# Side chains at a minibinder interface

The target was V-set and transmembrane domain-containing protein 5.

Target sequence: MGSPEDAQDKHMRWARGSAGQGVSLYIPQSAINATVEEDILLSVEYSCHGVPTIVWRYTSNWGVQKIVEWKPGTQANISQSHKDRVCTFDNGSIQLFSVGVRDSGYYVITVTESLGSSQFGTIVLHVSESTTEEIELQDVEC

Starting minibinder: PPPPESLSPEEAREMYRKMRAFVERLIEELGVKDRSSLESLLDFALEFVEREARLYGASEEVIAQKIRIAKQVVSDIRAAQ

The predicted pose of the binder on its target:
């Protein structure tokens, strides 16, 4: 039979993470370098009880503004400043289309359970003007 | 002639106010309600300042001043919360 200590260890780690915070949030790459006109993915994974509310905010120059807010499985409420430039994924990730230098800064995600427990994470994005154009288009549909 | 490439005392006080207001705004907007979330936010604030200072190409002296100010902001908020 093939489910001994590995399965138990996996279950114990899962339970410990859930019990510690209520919301678990993982960000594979918290610092991203891009060039102008690239589409970039702000990638996360989360785990929580129920369906959360997810909010992404942009921070720069000591300011903060909301980009988008949604509950997975429903339509996102995208701010006017990012309309048609953002799409959302059920795992909490967002894609930014055609970034410019002004998109540089810190992106903050919050994941909030219906019962009020929440977690946040951050990704810093640095967008530079390219001196060599290498365009790798990702075919992403929202 | 005044020293180039450093913050004046007035600029430093204004930077403190801006940093503190920013962190307090994040506490409010992110729904920070407990001690562990506050500590995580304060850790982020220090990382934010360090990376932002390097990103904007400030002189080494201004970068060091900004980091010192950020540490004071974090210390003051931690003491007040």
């Amino acid at each position: 039979m093939g489910s001994p200590e590995d399965a138990q260890d996996k279950h114990m780690r899962w339970a410990r993470g859930s019990a510690g915070q209520g919301v678990s949030l993982y960000i594979p790459q918290s610092a991203i370098n891009a060039t102008v006109e690239e589409d970039i993915l702000l990638s996360v994974e989360y785990s929580c009880h129920g369906v959360p509310t997810i909010v992404w905010r942009y921070t720069s120059n000591w300011g903060v503004q909301k980009i988008v807010e949604w509950k997975p499985g429903t339509q996102a409420n995208i701010s006017q400043s990012h309309k048609d430039r953002v799409c959302t994924f059920d795992n909490g990730s967002i894609q930014l289309f055609s970034v410019g230098v002004r998109d540089s800064g810190y992106y903050v995600i919050t994941v909030t359970e219906s019962l009020g427990s929440s977690q946040f994470g951050t990704i810093v994005l640095h967008v530079s003007e390219s001196t060599t154009e290498e365009i790798e288009l990702q075919d992403v549909e929202c | 002639p005044p020293p180039p490439e450093s913050l004046s005392p007035e600029e430093a006080r204004e930077m403190y106010r801006k940093m503190r207001a920013f962190v307090e705004r994040l506490i409010e907007e992110l729904g920070v309600k407990d001690r562990s979330s506050l500590e995580s936010l304060l850790d982020f604030a220090l990382e934010f300042v360090e990376r932002e200072a390097r990103l904007y190409g400030a002189s080494e002296e201004v970068i060091a001043q900004k980091i010192r100010i950020a540490k004071q902001v974090v210390s003051d908020i931690r003491a007040a919360q």

All the structures and binding effects described here were computed rather than measured.

## Helices 1 and 2 against the target's strands

Trial 1 made S40K+S75D, and computed binding went up. On binder helix 2, Ser40 had simply rested against target Phe120. The longer Lys40 kept that contact and added hydrogen bonds to target Gln119 and the Phe120 backbone. Position 75, on helix 3, had no lasting contact either way, so lysine was the likelier contributor, though it was not tested alone. Both mutations entered the template, the best design so far.

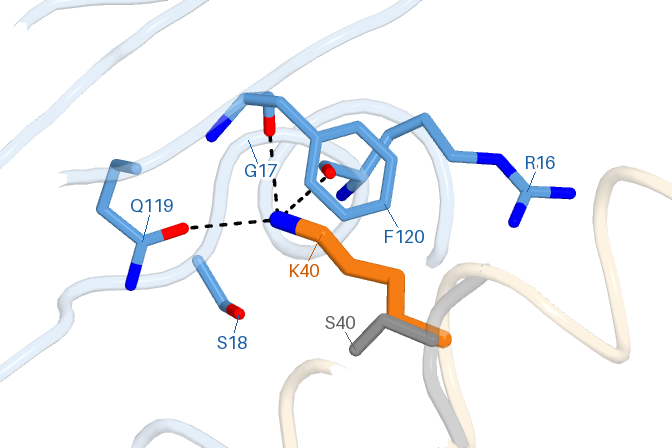
S40K near target Gln119 and Phe120, with the old side chain gray, the new one orange and target residues blue. Throughout, dashed lines are the polar contacts of just the one model drawn; some don't hold up in repeat predictions, and the text doesn't count them.

Trial 2, E29V+V49R, was far less likely to bind, by the model. Glu29 on helix 1 had formed a salt bridge and a backbone hydrogen bond with target Arg57, while Val49 on helix 2 lay against target Trp62. The variant could not be placed reliably. Losing the charge pair may have hurt, as may replacing a small nonpolar group with arginine.

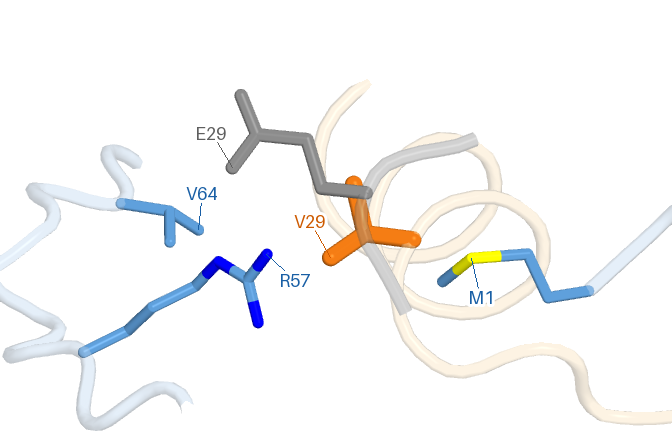
E29V beside target Arg57 and Val64.

With L26F+G31D+V49M in trial 3, computed binding fell steeply. On helix 1, Phe26 kept leucine's contact with target Val64 and also reached Thr59 and Val108. Binder loop position 31 lost a faint touch on target Ser118, and Met49 stayed against target Trp62. These contacts did not explain so large a drop.

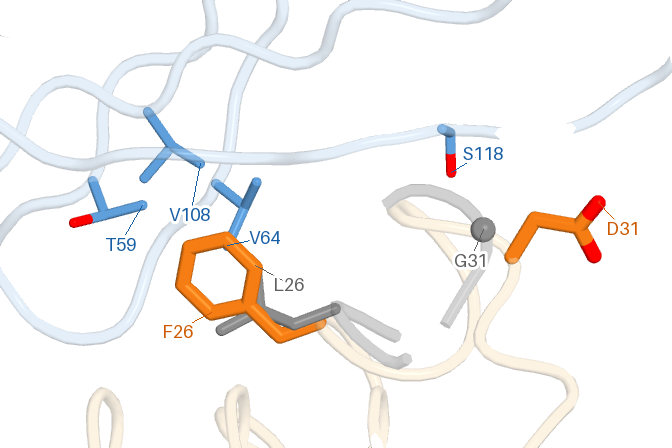
L26F+G31D with target Thr59, Val64, Val108 and Ser118.

## Helix 1, from target Arg57 to Trp62

Trial 4 introduced E29Q+L30K, and the model rated binding much less likely. Binder Leu30 had nestled among target Arg57, Val108, Thr110 and Phe120. No dependable arrangement emerged for the variant, but the chemistry suggested a conflict: glutamine removed the negative charge beside the target's arginine, and lysine added a positive one.

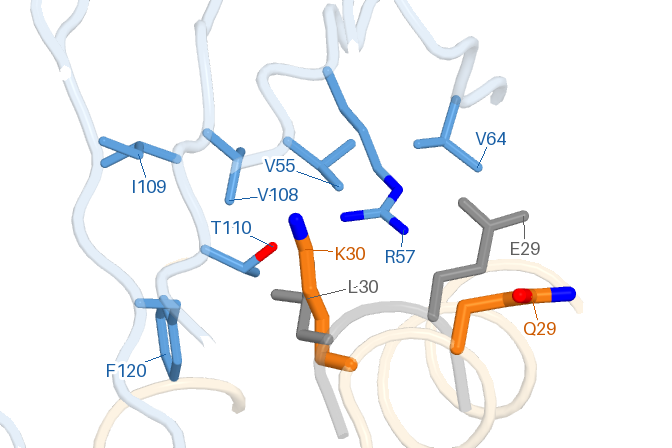
E29Q+L30K laid onto the template's pose, near target Arg57, Val108, Thr110 and Phe120.

In trial 5, M15T+E29M+L30W sent computed binding far down. On helix 1, Thr15 lost methionine's contact with target Trp62. Met29 lay against target Val64 with no salt bridge, and Trp30 kept target Val108, Thr110 and Phe120 but left Arg57. Elsewhere, binder Leu26 came off target Val64, and binder Glu47 lost its hydrogen bond and packing with target Tyr106. The bulky tryptophan may have disturbed the wider fit.

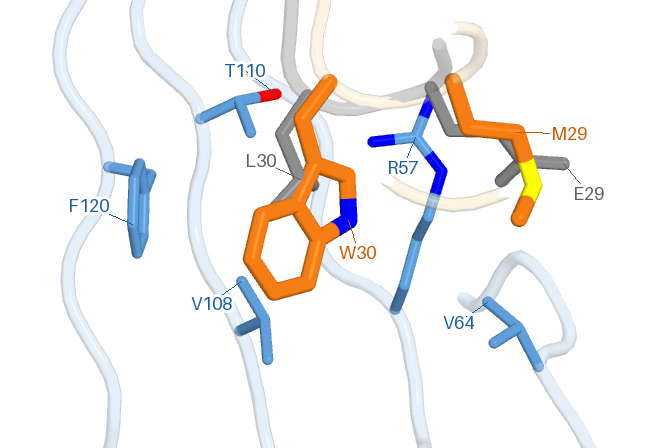
E29M+L30W among target Arg57, Val64, Val108, Thr110 and Phe120.

Trial 6 combined F22Q+L30K and was much less likely to bind, by the model. Phe22 on helix 1 had covered target Thr59 and the loop residues Trp62 and Gly63. Both it and binder Leu30 became polar, which plausibly removed useful hydrophobic packing, although the variant's position was too uncertain to show new contacts.

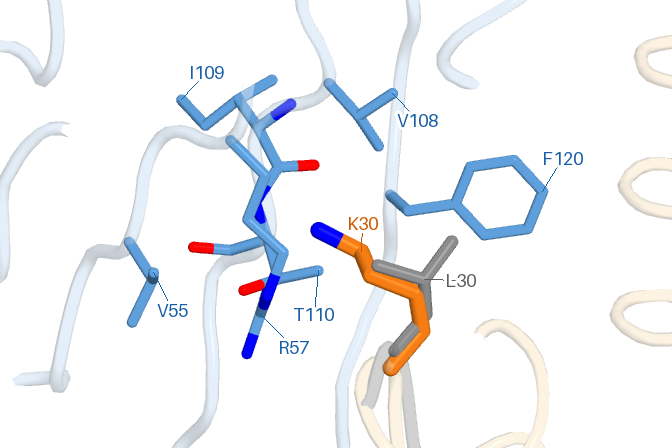
L30K superimposed on the template's pose, with target Arg57, Val108, Thr110 and Phe120.

For F22V+F44A, trial 7, computed binding dropped sharply. Phe44 on helix 2 had pressed against target Tyr106, Val108 and Thr122. Ala44 only grazed Tyr106 and Thr122, and Val22 only brushed target Thr59 and Val64. The binder shifted, bringing its Leu55 onto target His126 while its Leu30 left target Arg57 and its Glu47 left target Tyr106. Both replacements were nonpolar, so size and shape seemed to matter too.

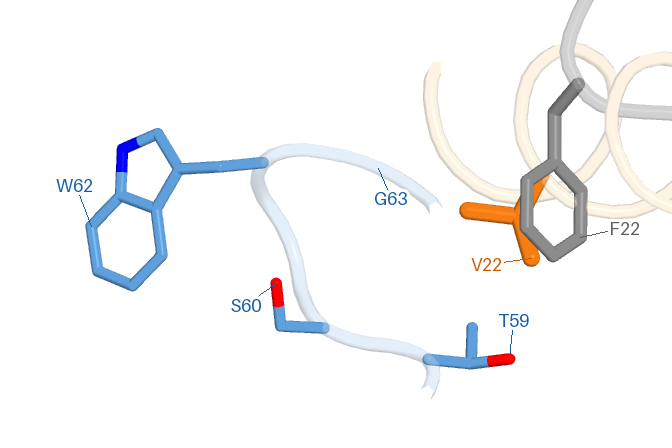
F22V facing target Thr59, Ser60, Trp62 and Gly63.

## Around target Gln119 and Phe120

Trial 8 made R25E+K40T, leaving the design far less likely to bind in the model. Glu25 on helix 1 lay against target Val64, as arginine had, despite the reversed charge. Binder Thr40 still met target Phe120 but lacked lysine's hydrogen bonds, probably because its hydroxyl could not reach as far.

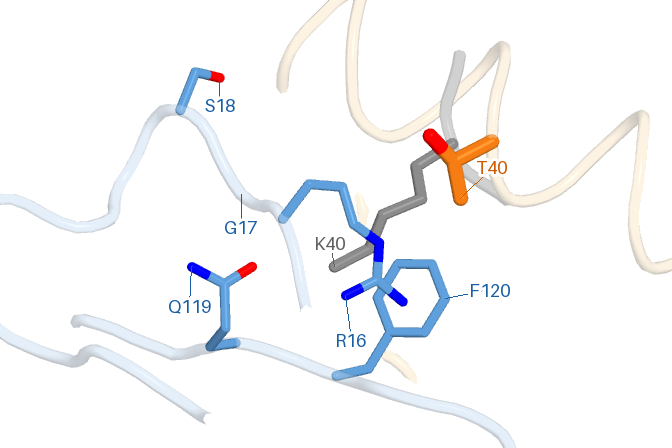
K40T beside target Gln119 and Phe120.

Trial 9, F22I+R51K, produced a large fall in computed binding. Arg51 on helix 2 had leaned on target Tyr106 and Val124, and binder Phe22 on the target's Trp62 loop. The mutations preserved charge and hydrophobicity, yet no trustworthy complex emerged. A flat ring or guanidinium group may have offered a fit that its replacement could not.

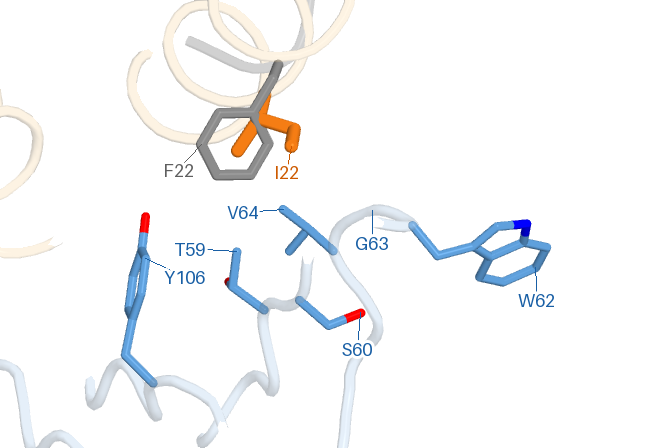
F22I near target Thr59, Trp62, Val64 and Tyr106.

After V32F+K40N in trial 10, computed binding was much lower. In the binder's loop, Phe32 settled against target Ser118 and Phe120, where valine had only skimmed Phe120. Binder Asn40 kept its Phe120 contact without lysine's hydrogen bonds, and binder Glu47 again lost target Tyr106. The added packing apparently did not make up for these losses.

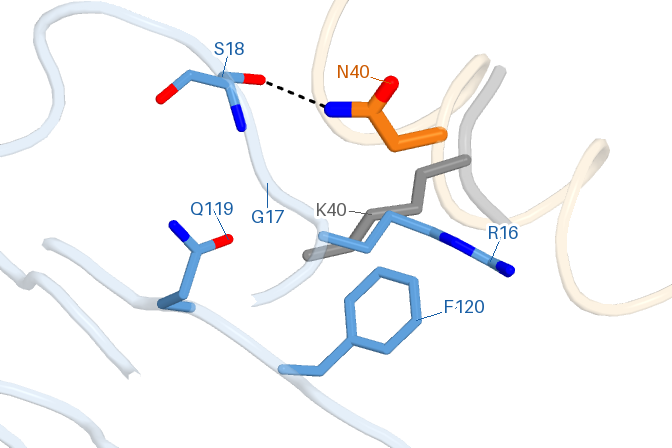
K40N with target Gln119 and Phe120.

Trial 11 paired F22I+K40M, and binding became far less likely, by the model. Methionine had roughly lysine's length but no amino group to offer target Gln119 or Phe120, and isoleucine removed the ring beside target Trp62. Without a reliable placement, either explanation remained an inference.

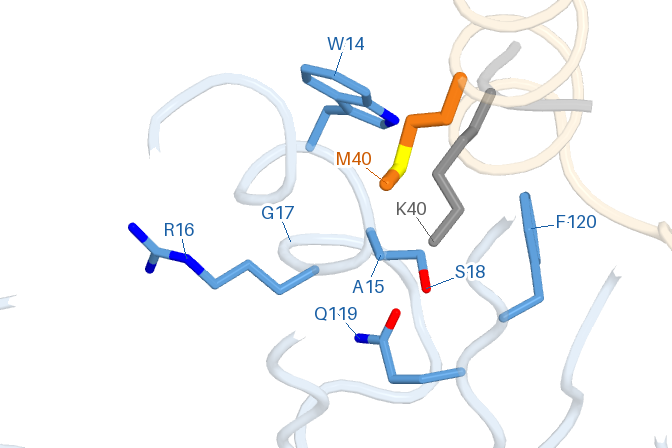
K40M near target Arg16, Gln119 and Phe120.

Trial 12 introduced K18R+S37N+L42F, and the design was more likely to bind, by the model. On helix 1, Arg18 lay against target Trp62, where the template's lysine had no steady contact. On helix 2, Ser37 had hardly reached target Phe120, whereas Asn37 packed against it and hydrogen-bonded to the backbone of target Ser118. Binder position 42 stayed out of steady contact. Either new interaction could have helped, and all three mutations joined the template.

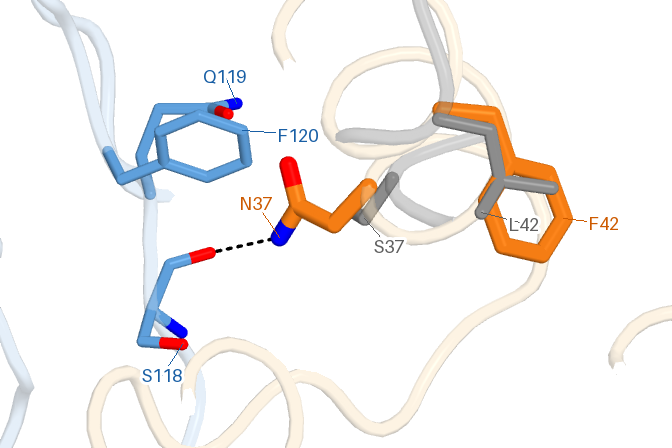
S37N+L42F with target Ser118, Gln119 and Phe120.

In trial 13, R18N+K40A lowered computed binding. Binder Asn18 no longer held target Trp62, and Ala40 touched target Phe120 without the hydrogen bonds to its backbone or to Gln119. Both shorter side chains gave up interactions, so either could have been responsible.

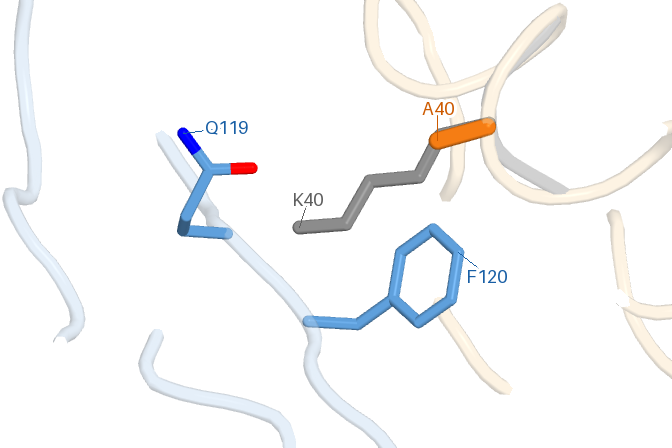
K40A next to target Gln119 and Phe120.

With L30W+K40S, trial 14, the model judged binding far less likely. Binder Trp30 met the same target residues as leucine, but binder Leu26 lost target Val64, as in the earlier tryptophan variant. That repetition suggested crowding. Returning binder position 40 to serine also removed lysine's hydrogen bonds, so the two effects could not be separated.

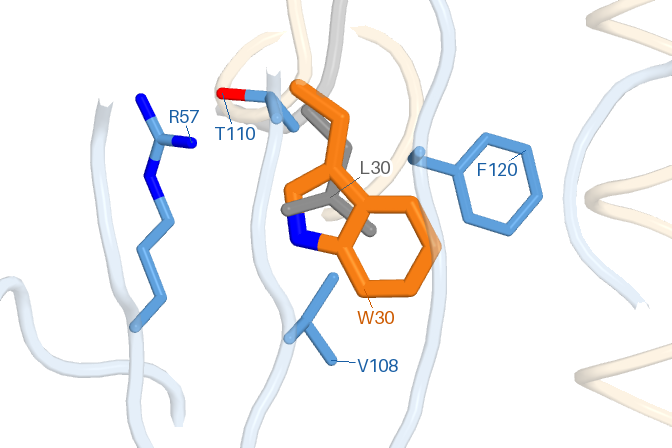
L30W among target Arg57, Val108, Thr110 and Phe120.

## Helix 2 and the surface around target Tyr106

Trial 15 made S36E+R51W, and computed binding rose. Binder Trp51 retained arginine's contacts with target Tyr106 and Val124 and extended to Ser60 and Gly105. Next to it, binder Glu52 gained a hydrogen bond and packing with target Trp62. The broad indole ring plausibly suited the surface beside a glycine, which has no side chain in the way. Position 36 on helix 2 had no steady contact before or after, though an indirect effect remained possible. The template took both mutations.

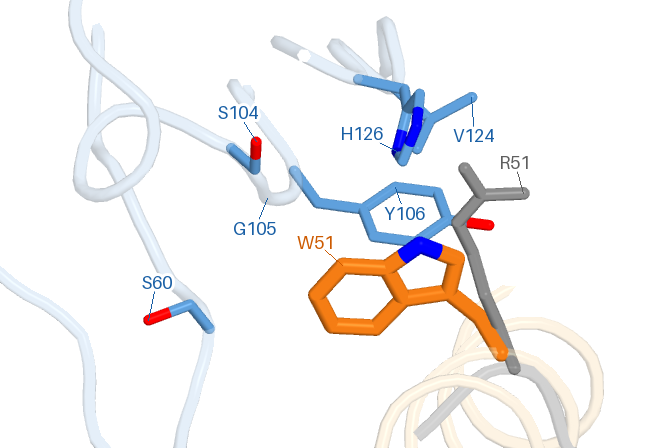
R51W with target Ser60, Gly105, Tyr106 and Val124.

Trial 16, L41Q+F44L, was much less likely to bind, according to the model. On helix 2, Leu41 had rested on target Phe120, while Phe44 spanned target Tyr106, Val108 and Thr122. The variant found no convincing placement. Making one side chain polar and the other smaller probably eroded this hydrophobic patch.

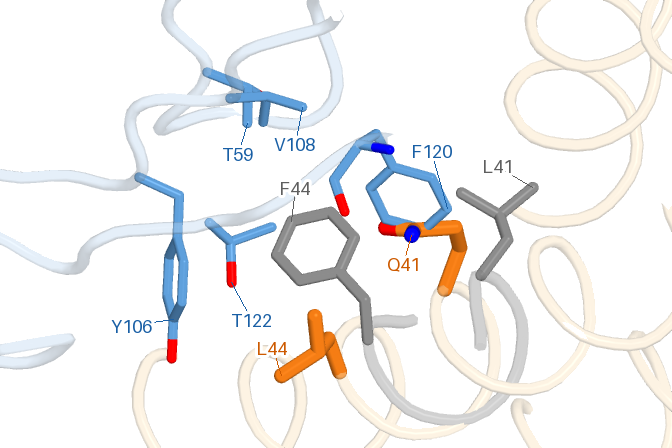
L41Q+F44L laid onto the template's pose, near target Tyr106, Val108, Phe120 and Thr122.

In trial 17, N37D+W51K brought computed binding steeply down. Binder Asp37 lost asparagine's contacts with target Ser118 and Phe120, perhaps because a carboxylate cannot donate a hydrogen bond as an amide can. Binder Lys51 left the tryptophan's patch and merely brushed target Ser30. The whole binder moved: its Phe22 and Leu55 picked up target Val64 and His126, respectively, while its Glu47 and Phe48 lost target Tyr106 and Thr59.

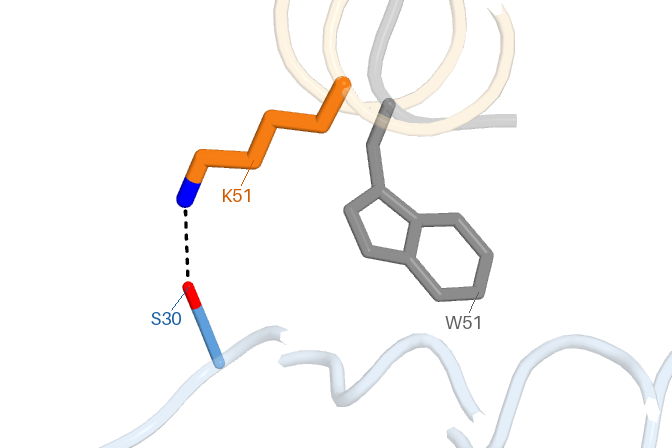
W51K near target Ser30, with the old binder laid onto the new pose.

Trial 18 combined L30V+W51E, and the modelled likelihood of binding fell a long way. Of their former target partners, Val30 kept only Phe120 and Glu51 only Tyr106. Binder Glu52 lost its hydrogen bond to target Trp62, although binder Phe22 gained target Val64. Both replacements seemed too small to cover their patches.

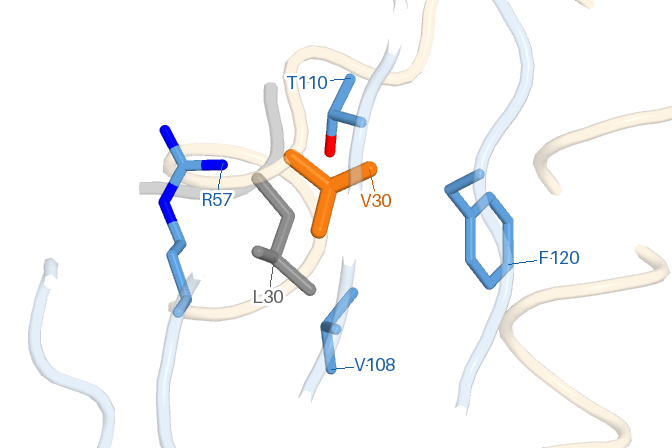
L30V with target Arg57, Val108, Thr110 and Phe120.

For K40M+F44Q in trial 19, computed binding went down heavily. Methionine lacked the amino group of binder Lys40, and glutamine put a polar amide where binder Phe44 had met target Tyr106, Val108 and Thr122. Both were plausible costs, but the predicted complex was too uncertain to reveal new contacts.

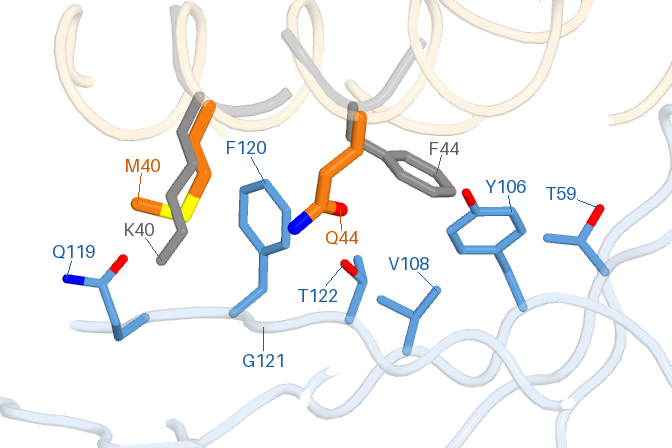
K40M+F44Q overlaid on the template's pose, with target Tyr106, Val108, Gln119, Phe120 and Thr122.

## The whole interface

The best design came from trial 15 and carried K18R+S36E+S37N+K40 as part of its full set of changes from the start, K18R+S36E+S37N+S40K+L42F+R51W+S75D. By the model, it was far more likely to bind than the starting minibinder, and its interface was predicted with confidence.

Final sequence: PPPPESLSPEEAREMYRRMRAFVERLIEELGVKDRENLEKLFDFALEFVEWEARLYGASEEVIAQKIRIAKQVVDDIRAAQ

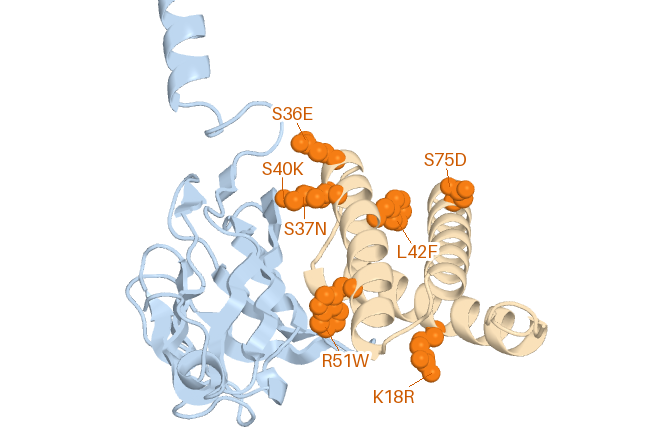
The final complex, with the target pale blue, the binder pale orange and side chains that differ from the start as orange spheres.

What did this target want from a binder? Mutations always came in groups, so each preference was an inference. At the centre, the predictions favored well-fitted hydrophobic side chains: binder Phe22 against target Thr59 and Trp62, Leu30 among target Arg57, Val108, Thr110 and Phe120, Leu41 on target Phe120, and Phe44 and Trp51 around target Tyr106.

Around that core, they favored polar side chains that reached a partner: binder Glu29 paired with target Arg57, Asn37 bonded to the target's Ser118 backbone, Lys40 bonded to target Gln119 and the Phe120 backbone, and Arg18 lying on target Trp62. Binder Glu47 and Glu52 added hydrogen bonds to target Tyr106 and Trp62, respectively, though neither was ever mutated.

The predictions disfavored designs that shrank the binder's core residues or made them polar, enlarged Leu30 to tryptophan, removed the charge of Glu29, or gave up the hydrogen bonds of Lys40. They favored new contacts that left this core and its polar partners in place.